Edits to a nanobody against a Pseudonocardia PASTA domain-containing protein

The target is a PASTA domain-containing protein from an unclassified Pseudonocardia.

Target sequence, possibly a single domain: MAEPTPIAAAPVATSWTMPNLVGTGLQDAQDAIQTLTSYGIAITKSHDATGAGRRQILDRDWKVCDQNVSPGATITSGTLIDFGAAKLSESC

Starting nanobody, numbered sequentially along the chain: QVQLQESGGGLVQAGGSLRLSCAASGNIPRIYRMGWYRQAPGKEREFVASINSDGRTYYADSVKGRFTISRDNAKNTVYLQMNSLKPEDTAVYYCAVRAYLRGAGYLYLDYWGQGTQVTVSS

Folding the sequences together gives this model.
Amino acid sequence: MAEPTPIAAAPVATSWTMPNLVGTGLQDAQDAIQTLTSYGIAITKSHDATGAGRRQILDRDWKVCDQNVSPGATITSGTLIDFGAAKLSESC
Amino acid sequence: QVQLQESGGGLVQAGGSLRLSCAASGNIPRIYRMGWYRQAPGKEREFVASINSDGRTYYADSVKGRFTISRDNAKNTVYLQMNSLKPEDTAVYYCAVRAYLRGAGYLYLDYWGQGTQVTVSS
């Protein structure tokens, strides 16, 4: 009795185009990357754009001032995305 | 291969002024942010001021209105003008530069100077 041939899986995206998330809330920016990549990029990093070293403990209190990967660039599951963030009350 | 050269520190009486300079030399990558930090004896290093690539400046509350950060892009140099100095400004002042590293994800690298002593006598 011959073993059945496995059905080939449909292709899935392995690369995506980096959006422009400057000016969005930090939580919304992380959510957008997760949704875009179907969790192929599940974790994004952030830092205090001012250099003051404050932690972004509650992402909803922060907004994106810059992103290390330019809009339009290709991203993959191995791409490290790091948002520079400031408090909502601060200027970028 | 990137070197940060600080200058301008010294001893000054309260109410006086000093101007610190920090020049980046060597094989200089694209700069994300330049800044100044300070550390007094027995205390943690604290943020003083920064200037990003767009020219936006940020200051610690303790120095706002007295200190001004600026840069000369042609010389890859950042300055800190310190006015109305107080004895509590006494510290070693460190220049710091965050730059981009080429590669996937555009990683950052941080460079630090050796520090320059600022002493404000009463």
């Amino acid at each position: 009795m011959a073993e059945p041939t496995p059905i080939a899986a449909a292709p899935v995206a392995t690369s995506w185009t980096m959006p422009n998330l400057v000016g969005t809330g930090l939580q919304d920016a992380q959510d957008a990357i997760q949704t875009l990549t179907s969790y192929g990029i599940a974790i994004t990093k952030s830092h205090d754009a001012t250099g003051a070293g404050r932690r972004q403990i509650l992402d909803r209190d922060w907004k994106v001032c810059d992103q290390n990967v330019s809009p339009g660039a290709t991203i993959t599951s191995g791409t490290l995305i790091d948002f520079g963030a400031a408090k909502l009350s601060e200027s970028c | 291969q990137v070197q940060l050269q600080e200058s301008g520190g010294g001893l000054v009486q309260a109410g006086g002024s000093l101007r610190l300079s920090c020049a980046a030399s060597g094989n200089i990558p694209r700069i994300y942010r330049m800044g100044w930090y300070r550390q007094a004896p027995g205390k943690e290093r604290e943020f003083v001021a920064s200037i990003n690539s767009d020219g936006r400046t940020y200051y610690a509350d303790s120095v706002k209105g007295r200190f001004t950060i600026s840069r000369d892009n042609a010389k890859n140099t950042v300055y800190l003008q310190m006015n109305s100095l107080k004895p509590e400004d006494t510290a070693v002042y460190y220049c710091a530069v965050r730059a981009y590293l080429r590669g996937a994800g555009y990683l950052y690298l941080d460079y630090w100077g050796q520090g320059t002593q600022v002493t404000v006598s009463s």

Every structure and outcome described here is a prediction, and none rests on measured binding.

(1) The mutant Y32F, R98K, Y106P ranks far worse than the starting design. Beforehand, Tyr32 in CDR1 hydrogen-bonds to target His47 and Asp66, while in CDR3 Arg98 grazes target His47 and Tyr106 lies against target Asn68 and Val69. The edits remove a hydroxyl and constrain the loop, but the mutant cannot be placed reliably, so the cause is unresolved. The starting sequence remains the working design.

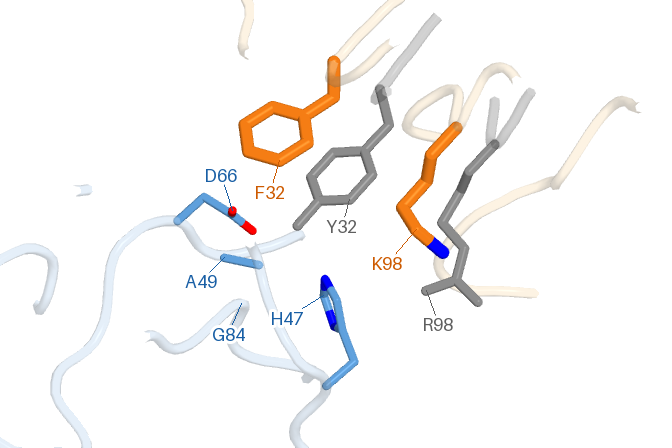
Y32F and R98K near target His47 and Asp66, with old side chains gray, new ones orange and target residues blue. Only one of the repeated predictions is pictured each time, with dashes for its possible hydrogen bonds; some don't hold up in repeat predictions, and the text doesn't count them.

(2) Combining S50T and Y58M in CDR2 with R98F and L107R in CDR3 also ranks far worse. In the working design, Ser50 and Tyr58 hydrogen-bond to the target backbone at Thr50 and Ser91, respectively, whereas Arg98 and Leu107 make only marginal contact. No dependable complex emerges. Methionine cannot reproduce the tyrosine hydroxyl's bond, which may contribute.

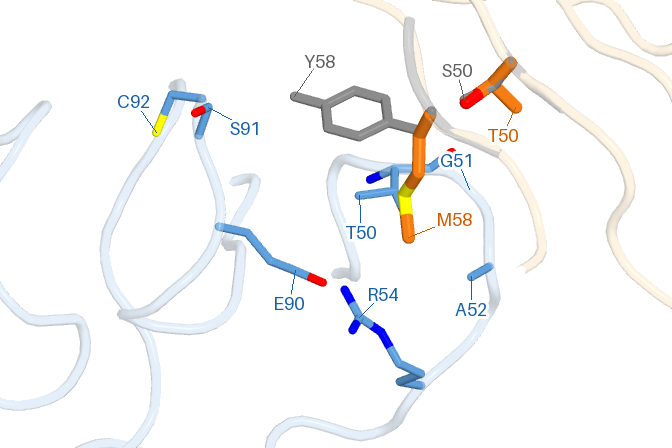
Y58M and S50T, overlaid on the earlier pose, near target Thr50 and Ser91.

(3) With Y32N, R33T and R98Y, the nanobody ranks far worse. The two CDR1 edits shorten residues that form hydrogen bonds, Tyr32 with target His47 and Asp66, and Arg33 with the backbone of target Ala49. Lost reach is a possible explanation, although the mutant's placement is too uncertain to confirm it.

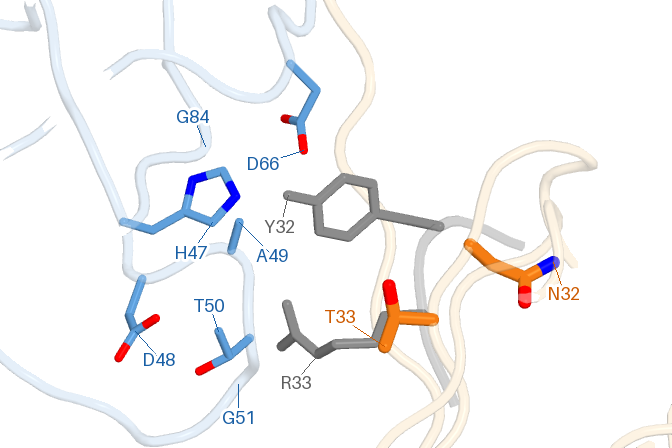
R33T and Y32N, overlaid on the earlier pose, near target His47, Ala49 and Asp66.

(4) The CDR3 pair G105F and Y106N ranks worse. Gly105 originally just brushes target Asn68, and Tyr106 covers target Asn68 and Val69. The new contacts cannot be assigned, but replacing a flexible glycine with a bulky ring could disturb the loop.

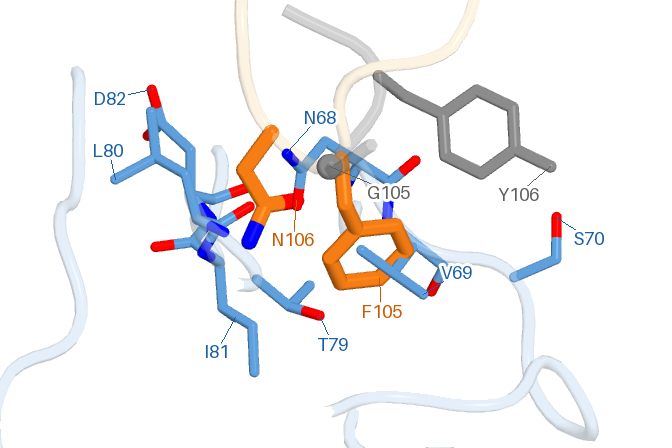
Y106N and G105F, overlaid on the earlier pose, near target Asn68 and Val69.

(5) The mutant Y32F, R56I, Y100H ranks better and becomes the working design. Phe32 gives up the tyrosine's hydrogen bonds but still rests on target Asp66. In CDR2, Ile56 keeps arginine's packing against target Ser91 and Cys92 without its backbone bond. In CDR3, His100 bonds to the backbone of target Asn68, where Tyr100 had no lasting contact. Elsewhere, Arg98 gains a hydrogen bond to target His47, and Tyr108 gains bonds to target Asp66 and the Asn68 backbone, although Tyr106 stops packing against that asparagine. A better-seated CDR3 plausibly outweighs the losses, but no single edit can be credited.

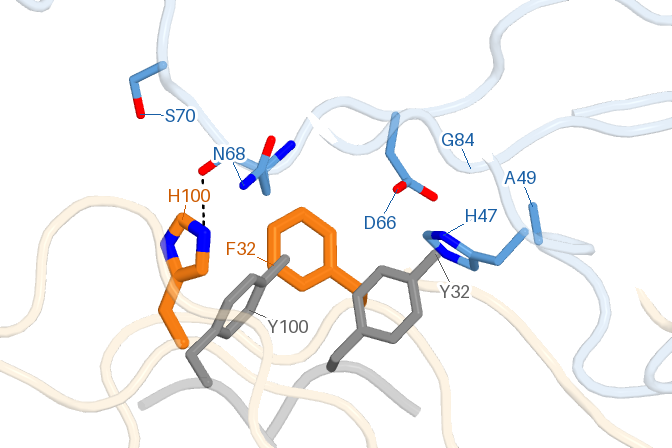
Y32F and Y100H near target His47, Asp66 and Asn68.

(6) Introducing F32Y, R98N and Y108N yields a mutant that ranks far worse and has no trustworthy pose. Tyr108 normally lies against target His47, Asn68 and Asp82 while making its hydrogen bonds, and Arg98 bonds to target His47. Two short asparagines probably cannot span these distances, and restoring the binder's Tyr32 does not compensate.

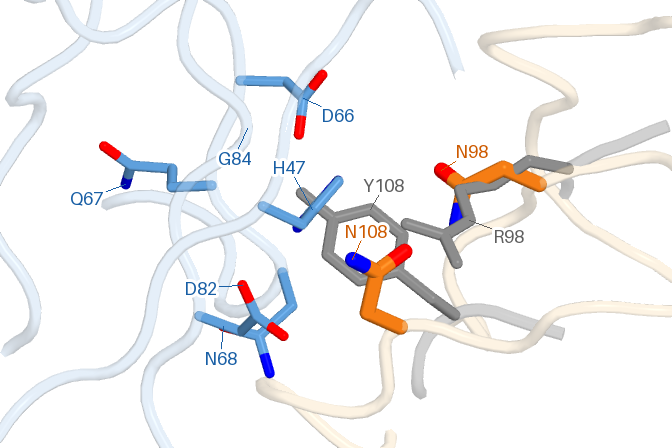
Y108N and R98N near target His47, Asp66, Asn68 and Asp82.

(7) Together, Y106P and D110E rank far worse. Tyr106 contacts target Val69 and Thr79 and bonds through its backbone to target Asn68, while Asp110 in CDR3 has no persistent partner. Either edit might reshape the loop in this sequence, but there is no reliable complex to show how.

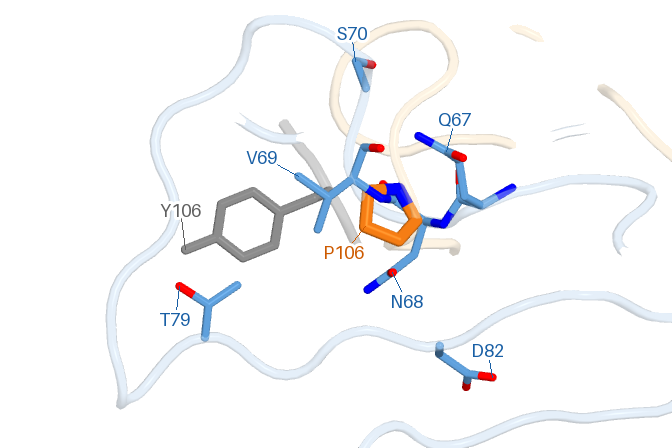
Y106P, overlaid on the earlier pose, near target Asn68, Val69 and Thr79.

(8) The mutant I56R, R98K ranks far worse. It replaces the isoleucine lying on target Ser91 and Cys92 and the arginine bonded to target His47, and its own contacts are undetermined. A compact hydrophobic side chain may suit binder position 56 better than a flexible, charged one, though the two edits cannot be separated.

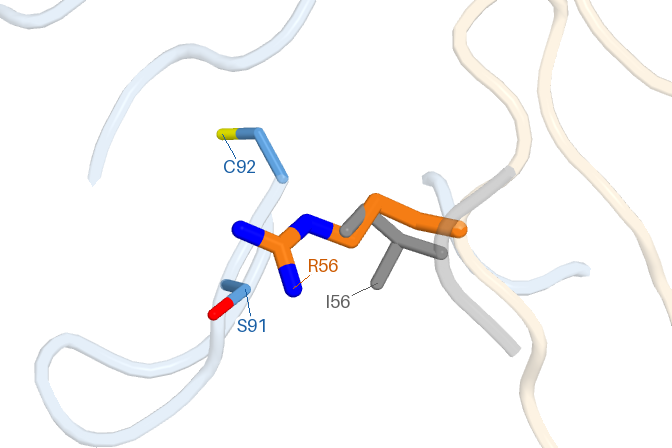
I56R beside target Ser91 and Cys92.

(9) After F32W, D54E and Y108M, the design ranks worse. Trp32 preserves the contact with target Asp66, and Glu54 in CDR2 just reaches target Cys92. Met108 retains only packing on target Asn68, losing the tyrosine's hydrogen bonds and wider coverage. The bonds from Arg98 and Tyr106 to the target also disappear, as does the packing of Arg33 on target Thr50. This suggests that Tyr108 helps to hold its neighbors in place.

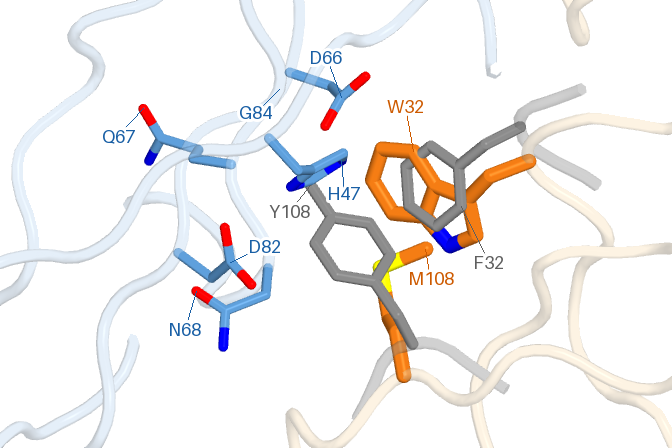
Y108M and F32W near target His47, Asp66 and Asn68.

(10) A mutant carrying R33K, R98A, Y106W and Y108N ranks far worse. All four original residues hydrogen-bond to the target, collectively at His47, Ala49, Asp66 and Asn68. No convincing arrangement is found for the replacements. The loss of Tyr108 is again a suspect, though only one of several.

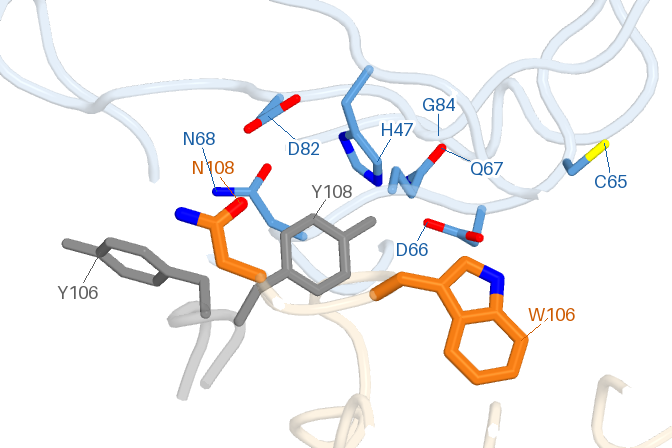
Y108N and Y106W, overlaid on the earlier pose, near target Asp66, Asn68 and Asp82.

(11) The combination D54G, R98K, Y106P, L107D ranks better, and all four edits are carried forward. Lys98 packs against target His47 in place of arginine's hydrogen bond. Pro106 loses the contact with target Thr79 but keeps that with Val69 and the backbone bond to Asn68, which needs no aromatic ring. Asp107 lightly touches target Asn68 and Leu80, and Gly54, like the aspartate before it, has no stable partner. These contacts do not explain the gain. R98K and Y106P both appeared in much poorer mutants, so their effects may depend on the surrounding sequence.

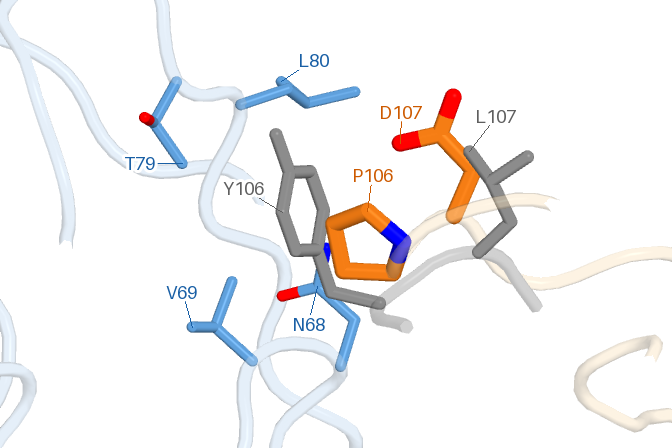
Y106P and L107D near target Asn68, Val69 and Leu80.

(12) Adding P29D and R33M in CDR1 produces a mutant that ranks better and takes over as the working design. Neither Pro29 nor Asp29 engages the target steadily. Arg33 had bonded to the backbone of target Ala49 and lain against Thr50 and Gly51, whereas Met33 only skims Ala49 and Gly51. Tyr108 also loses a bond to the backbone of target Asp82. The benefit is not evident from the contacts and might lie in loop conformation or reduced positive charge.

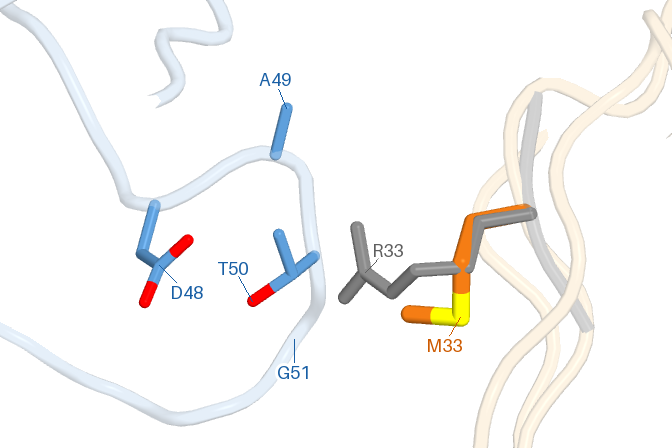
R33M beside target Ala49, Thr50 and Gly51.

(13) With D29P, I56S, H100Y and P106Y, the design ranks far worse. Pro29 has no regular partner, and Ser56 trades isoleucine's packing for a bond to the backbone of target Cys92. Tyr100 and Tyr106 both touch target Asn68 but lack the hydrogen bonds that His100 and Pro106 made there. The unedited Tyr108 loses its bonds to target Asp66, Gln67 and Asn68. A new bond from binder Arg30 to the backbone of target Gln67 apparently cannot offset the disrupted CDR3 network.

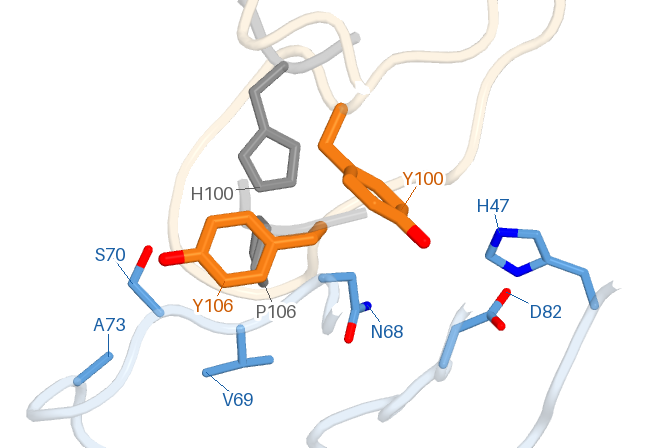
H100Y and P106Y near target Asn68 and Val69.

(14) The edits I56L, Y58W and D107N leave the mutant ranking far worse. In the working design, Ile56 and Tyr58 together cover target Thr50, Ser91 and Cys92, while Asp107 is peripheral. Altered branching and a larger ring without a hydroxyl may fit this patch poorly, but the mutant's geometry is unresolved.

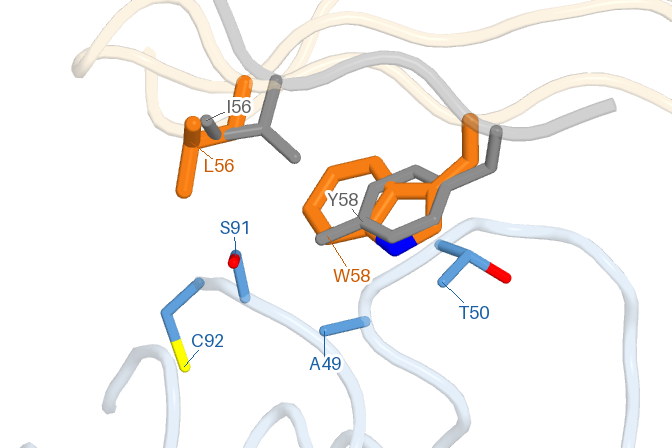
Y58W and I56L, overlaid on the earlier pose, near target Thr50, Ser91 and Cys92.

(15) Pairing D107Y with Y108N ranks far worse. Tyr107 settles against target Leu80, which the aspartate hardly reached. Asn108, however, keeps only packing on target Asn68, losing contact with His47 and Asp82 and the bonds to Asp66 and the Gln67 and Asn68 backbone. A ring at the adjacent position seems to be no substitute for Tyr108.

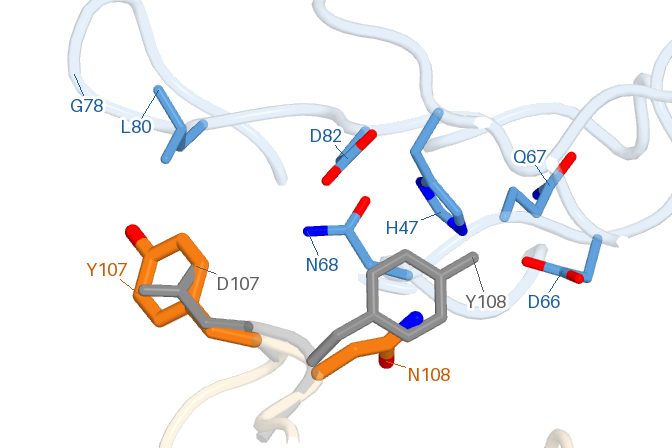
Y108N and D107Y near target Asp66, Asn68, Leu80 and Asp82.

(16) The mutant Y58R, Y108F ranks far worse. Tyr58 had rested on target Thr50 and bonded to the Ser91 backbone. Phe108 keeps a ring but lacks the hydroxyl suited to bonding with the target's Asp66 to Asn68 segment. With no credible pose and both tyrosines changed, either edit could be responsible.

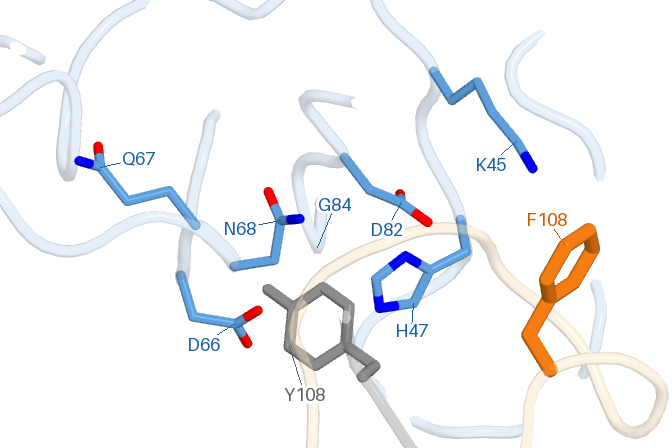
Y108F, overlaid on the earlier pose, near target His47, Asp66, Gln67 and Asn68.

The best design overall is mutant 12, which ranks far better than the start and has a confidently predicted interface. It carries P29D, Y32F, R33M, D54G, R56I, R98K, Y100H, Y106P and L107D.

Final sequence: QVQLQESGGGLVQAGGSLRLSCAASGNIDRIFMMGWYRQAPGKEREFVASINSGGITYYADSVKGRFTISRDNAKNTVYLQMNSLKPEDTAVYYCAVKAHLRGAGPDYLDYWGQGTQVTVSS

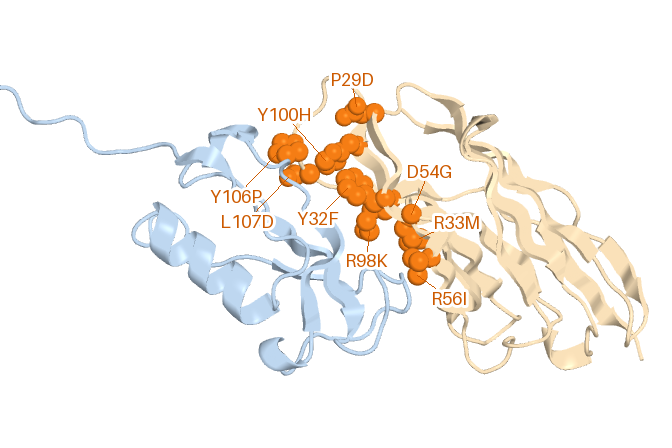
The final complex, with the target pale blue, the binder pale orange and side chains that differ from the start as orange spheres.

The predictions favor a binder whose CDR3 hydrogen-bonds to target Asp66 through Asn68, often at the backbone. Tyr108 appears central, combining a ring for packing with a polar hydroxyl. It is supported by a hydrogen-bonding histidine at binder position 100 and by the backbone of Pro106, a residue that also meets target Val69. The aromatic Phe32 and the long Lys98 side chain add packing on target Asp66 and His47, respectively.

At the target's Thr50 to Ala52 loop, the favored design keeps the framework aromatics Tyr37 and Phe47 and the small, polar Ser50. Its Tyr58 bridges that loop and target Ser91, while the hydrophobic Ile56 covers the target's last two residues.

The predictions disfavor every tested combination that replaces binder Tyr108 or Tyr58, or that removes Ile56 once it is present. Because the edits always come in groups, these preferences apply most securely to the residues in combination.